# Designing a minibinder against chorismate mutase

Our target was chorismate mutase from Euryarchaeota.

Target sequence: MSLDTLRLSIEEKDRAIITLIAERMSIVEEIAREKERQGLPVRIPDQANAVLDRATIESTNLGLDPAPIRDIFQILVRMSEEFQEQWRKKKEE

Starting binder: MTREELEIREAELKGKLKGIVAKAQDAMAKEAAIIKYLDENEGKLSEEEVAENKEAAAYQKQLQSEYAKQLLPLFAELREVRALLA

Structure prediction before any mutation:
Amino acid sequence: MSLDTLRLSIEEKDRAIITLIAERMSIVEEIAREKERQGLPVRIPDQANAVLDRATIESTNLGLDPAPIRDIFQILVRMSEEFQEQWRKKKEE
Amino acid sequence: MTREELEIREAELKGKLKGIVAKAQDAMAKEAAIIKYLDENEGKLSEEEVAENKEAAAYQKQLQSEYAKQLLPLFAELREVRALLA
């Protein structure tokens, strides 16, 4: 298999990853609505930590180094929290 | 360390990682089952029953955290052993 063919395969995986991130963000708006309904803050440290713990466990199960994967999910959590903060501001008019 | 010693250590680390992952996945499955039970029985449980199940789920989440903390340094050591064997 050529290097060019392998690069096309990586590009396909990258697109799939970005698509899943976009789908994750679509769910984040529903999370923002539910947190507001329940009177919960945007940032819930125990819930954020649970996301990172699951990422560590799942990546290790797949034979991936969990440290960089955990860093990726830290970014995803921050993206989610920033989106939820903006969602609340828009709702305030 | 000799190459033979590194190969033995690599096998040990892989075994430890596999064992801890299995325990963590078991805790994840138990937490998920409790959450499903609470969801399926919303409005049908006493406040005491809800509290007991929430506490049980929280314990399973705590186990996941403890196992995740163990996985990080063990995998870091495995990475170093693999680099030395390369």

Nothing here was measured: the structures were predicted, and every binding outcome was inferred from them.

## Round 1: Positions 21 and 68

V to H at position 21 and A to H at position 68: predicted binding deteriorated sharply versus the starting design. On the binder's first helix, V21 had rested against target T60 and N61; on its second, A68 had met target D53 and T56. With the histidines, the binder could not be placed reliably. Perhaps the larger, polar rings did not fit, though we cannot blame either alone.

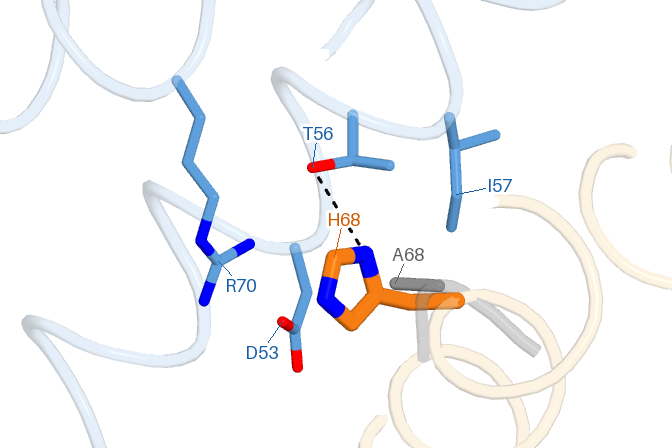
A to H at position 68 near target D53, T56, I57 and R70, with the old side chain gray, the new one orange and the target blue. These views use one predicted model apiece and draw its polar contacts as dashes; a bond that most other predictions lack is treated as absent in the text.

## Round 2: Positions 31 and 72

With E to S at position 31 and L to E at position 72, the modelled binder appeared to hold the target less tightly. Serine gave up the first helix's salt bridge to target R54. On the second helix, glutamate gained a hydrogen bond to target T56 and a salt bridge to R70, but lost leucine's contact with P66. Those polar gains apparently could not cover the losses.

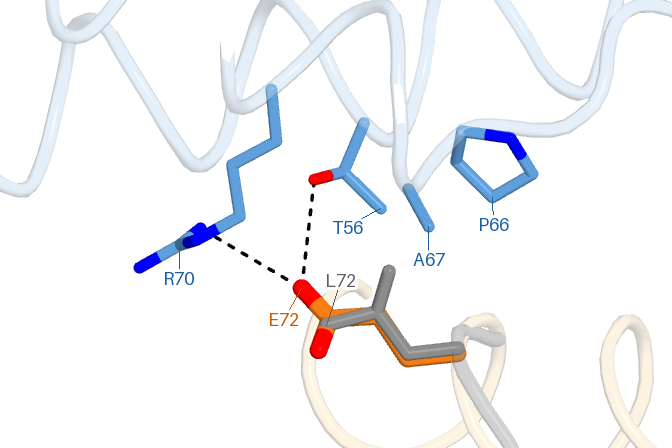
L to E at position 72 beside target T56, P66, A67 and R70.

## Round 3: Positions 31 and 65

There was reason to expect that E to R at position 31 and S to A at position 65 made binding weaker. Arginine put a positive charge beside target R54, where attraction presumably became repulsion. Alanine, on the second helix, lacked the hydroxyl for serine's hydrogen bond to target D53. The starting design remained the current lead.

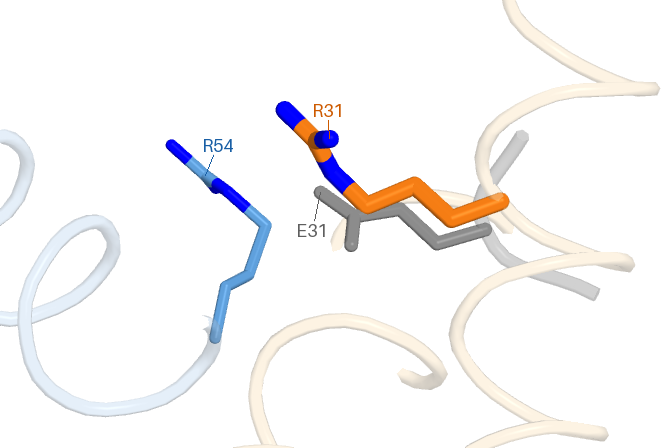
E to R at position 31 beside target R54.

## Round 4: Positions 24 and 79

Carrying A to G at position 24 and R to N at position 79, the design was probably a stronger binder, by prediction. Glycine only grazed target I57, where alanine had packed. Late in the second helix, a salt bridge to target D65 became a hydrogen bond, and binder F75 gained contact with target T60. Smaller side chains may have let the surfaces settle together. Both replacements went forward in the current lead.

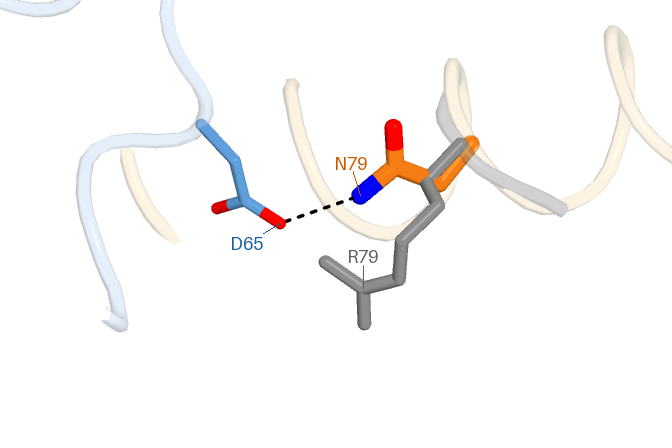
R to N at position 79 beside target D65.

## Round 5: Positions 72 and 75

L to I at position 72 and F to L at position 75: computed binding fell far below the current lead's. Binder L72 had covered target T56, P66 and A67, whereas isoleucine merely brushed T56. Leucine at 75 kept target T60 and P66 but left the loop from G63 to D65, and binder N79 lost its hydrogen bond. Staying hydrophobic was apparently not enough.

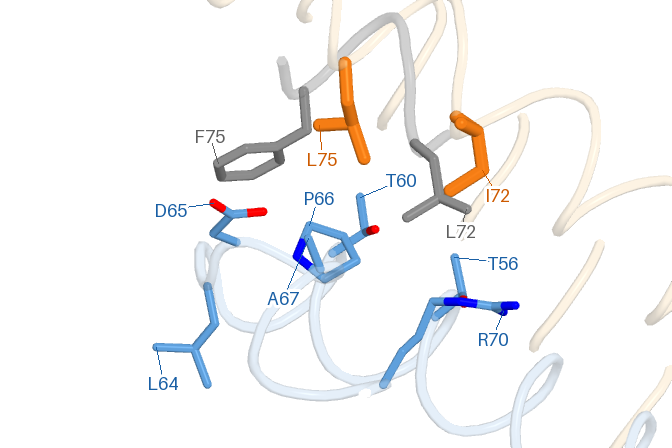
L to I at position 72 and F to L at position 75 among target T56, T60, L64, D65, P66 and A67.

## Round 6: Positions 21 and 71

With V to Y at position 21 and L to D at position 71, the binder appeared far less tightly bound in the prediction. No dependable arrangement emerged. Binder L71, on the second helix, had lain across target T56, I57 and T60. Burying a charge there would likely be costly, and tyrosine may have crowded valine's place by target T60 and N61.

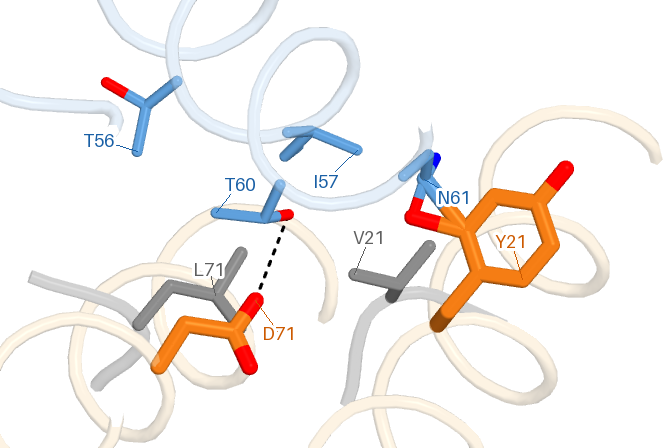
V to Y at position 21 and L to D at position 71 near target T56, I57, T60 and N61.

## Round 7: Positions 24 and 71

We had reason to expect much weaker binding from G to I at position 24 and L to T at position 71. Again, the binder's placement was uncertain. Isoleucine added bulk where glycine had skimmed target I57, while threonine offered less nonpolar surface to target T56, I57 and T60. Either could have spoiled the fit.

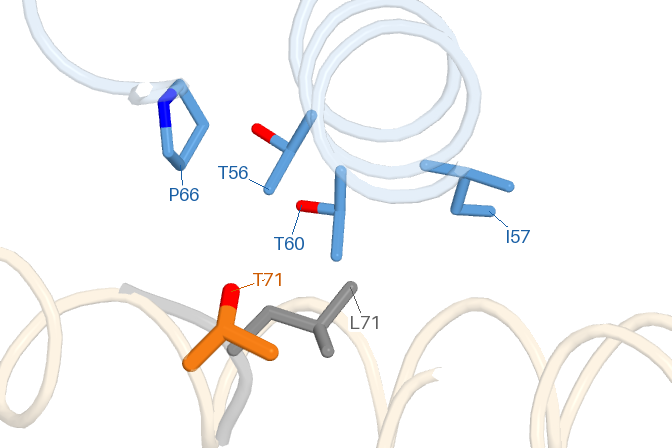
L to T at position 71 near target T56, I57, T60 and P66.

## Round 8: Positions 24 and 72

Carrying G to S at position 24 and L to M at position 72, the design was predicted to be a much weaker binder than the current lead. Yet serine pressed against target I57, and methionine kept leucine's partners, target T56, P66 and A67. Binder M28 did lose target E58, but the contacts hardly explained so large a drop.

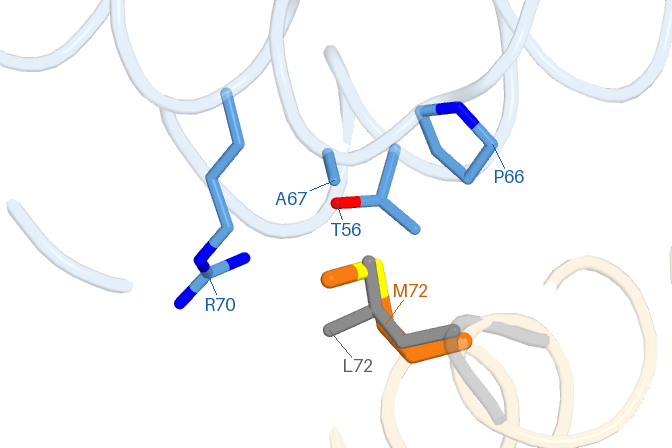
L to M at position 72 beside target T56, P66, A67 and R70.

## Round 9: Positions 25 and 72

Q to N at position 25 and L to V at position 72: modelled binding deteriorated versus the current lead. Each side chain became a carbon shorter. On the first helix, glutamine's packing against target N61 faded to a light touch, and valine only grazed target T56, P66 and R70. Lost reach seemed a reasonable explanation.

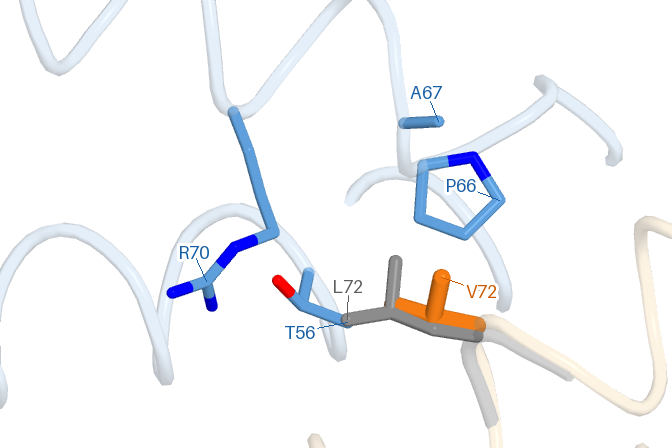
L to V at position 72 beside target T56, P66, A67 and R70.

## Round 10: Positions 25 and 75

With Q to K at position 25 and F to N at position 75, the modelled binder appeared to bind about as tightly. Lysine kept target N61 and added a salt bridge to E58. Asparagine surrendered the ring's loop contacts, but stayed against target P66 and hydrogen-bonded to T60. Gains may have balanced losses, and neither replacement went forward.

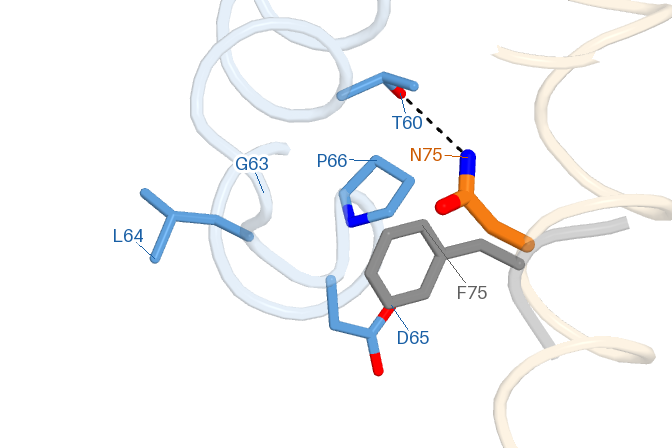
F to N at position 75 beside target T60 and the stretch from G63 to P66.

## Round 11: Positions 17 and 79

There was reason to expect that L to W at position 17 and N to H at position 79 made binding far weaker. On the first helix, tryptophan met target T60 as leucine had, but histidine lost the hydrogen bond to target D65. Binder L71 also lost target T56, and binder F75 lost target T60, so the added bulk may have disturbed neighbouring packing.

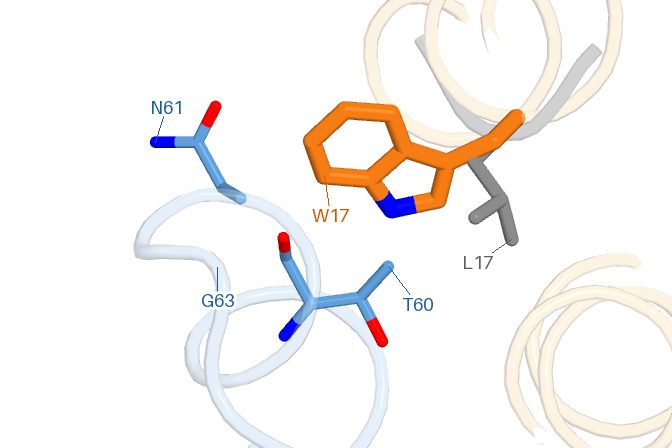
L to W at position 17 near target T60, N61 and G63.

## Round 12: Positions 25 and 54

Carrying Q to L at position 25 and K to E at position 54, the design was probably a stronger binder, according to the prediction. Leucine retained target N61 and reached I57, plausibly extending the hydrophobic interface. Binder position 54, on the second helix, made no lasting contact before or after, though its charge reversal could have mattered. This design became the current lead.

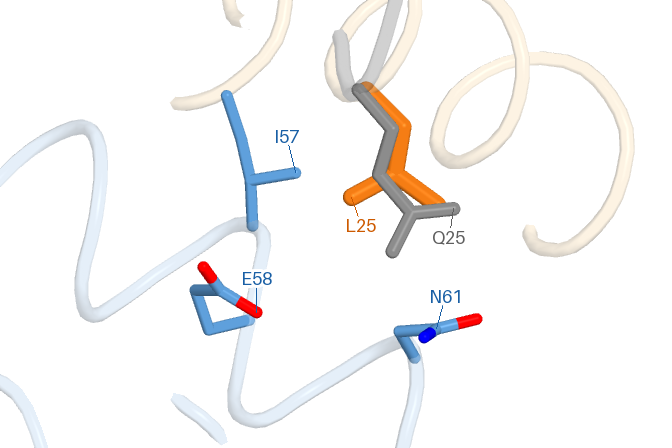
Q to L at position 25 beside target I57, E58 and N61.

## Round 13: Positions 71 and 75

L to E at position 71 and F to K at position 75: predicted binding deteriorated steeply versus the current lead. The binder found no convincing position. Leucine had covered target T56, I57 and T60, and phenylalanine had spanned target T60 and L64 through P66. Charged groups were probably too costly to pull out of water there.

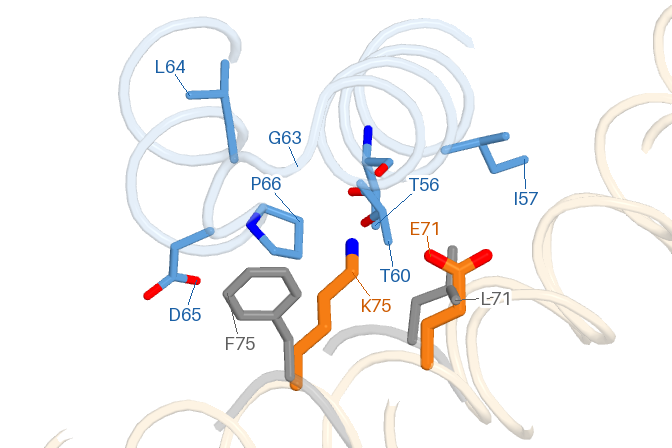
L to E at position 71 and F to K at position 75, laid onto the earlier design's pose near target T56, I57, T60 and G63 through P66.

## Round 14: Positions 21 and 71

With V to L at position 21 and L to I at position 71, the computed binder appeared to hold on far less tightly. It shifted on the target, and neither new side chain found a stable partner. Their predecessors had both touched target T60, suggesting a snug fit sensitive to length or branching.

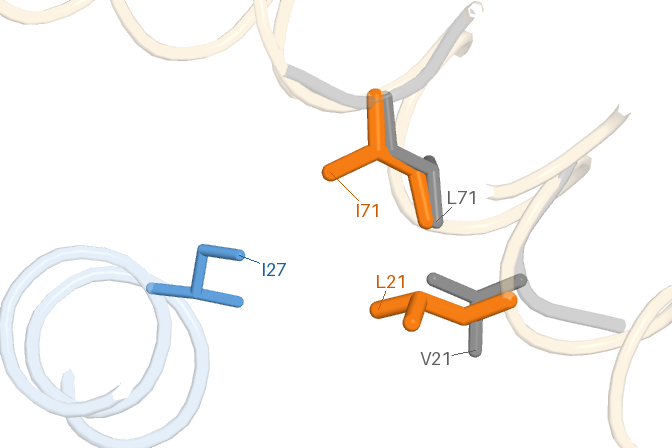
V to L at position 21 and L to I at position 71, with target I27 drawn and the old binder laid onto the new pose.

## Round 15: Positions 25 and 61

Weaker binding was to be expected from L to S at position 25 and K to W at position 61. Serine lost target N61 and scarcely reached I57. On the second helix, lysine had leaned on target A50, whereas tryptophan only brushed D46 and Q47. Both positions gave up packing, so either could have contributed.

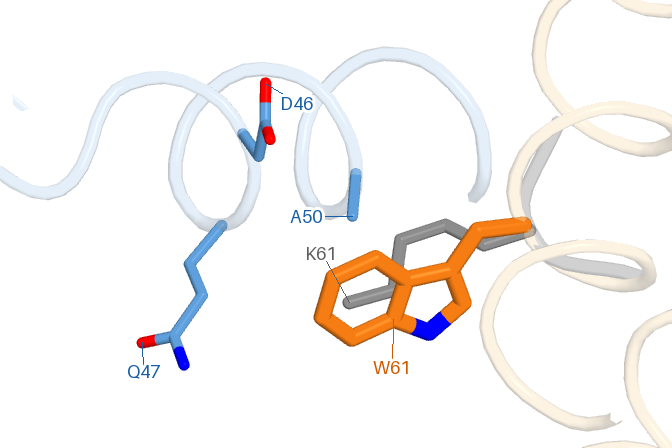
K to W at position 61 near target D46, Q47 and A50.

## Round 16: Positions 64 and 65

Carrying Q to Y at position 64 and S to D at position 65, the design was probably a far weaker binder than the current lead, as modelled. Tyrosine kept glutamine's contact with target I57 and added R54. Serine had lightly touched target D53, but the new aspartate had no steady partner. Repulsion between the two acids was plausible, though the contacts did not settle it.

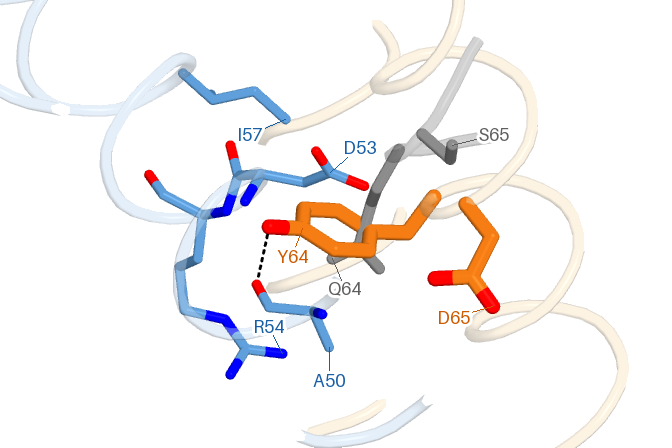
Q to Y at position 64 and S to D at position 65 near target A50, D53, R54 and I57.

## What this target wanted

The best design came from round 12, with predicted binding far better than at the start. It carried A to G at position 24, Q to L at position 25, K to E at position 54 and R to N at position 79.

Final binder: MTREELEIREAELKGKLKGIVAKGLDAMAKEAAIIKYLDENEGKLSEEEVAENEEAAAYQKQLQSEYAKQLLPLFAELNEVRALLA

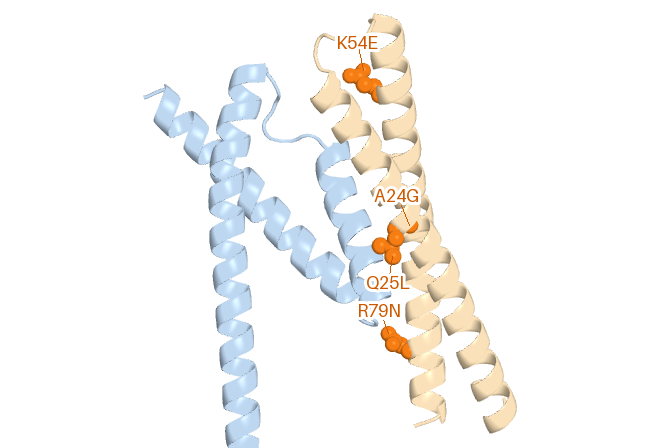
The final complex, with the target pale blue, the binder pale orange and side chains that differ from the start as orange spheres.

So what can we take away? Replacements always came in pairs, so lessons about single positions remain inferences. The predictions favored closely fitted nonpolar side chains over target T56, I57, T60 and N61: binder V21, L25 and M28 from one helix, and A68, L71 and L72 from the other. They also favored leaving room at binder position 24 with glycine.

Toward the target's loop, they favored binder F75 for broad packing and N79 for a hydrogen bond to target D65, although asparagine at 75 was tolerated alongside lysine at 25. Farther along the interface, binder K61 and Q64 supplied long side chains against target A50 and I57.

The predictions argued against charged or polar residues at binder position 71, extra bulk at 21, 24 or 68, and like charges facing target R54 or D53. Even gentle replacements deserved caution: every design that altered binder L71 or L72 was predicted to bind less well, including those that kept the position hydrophobic.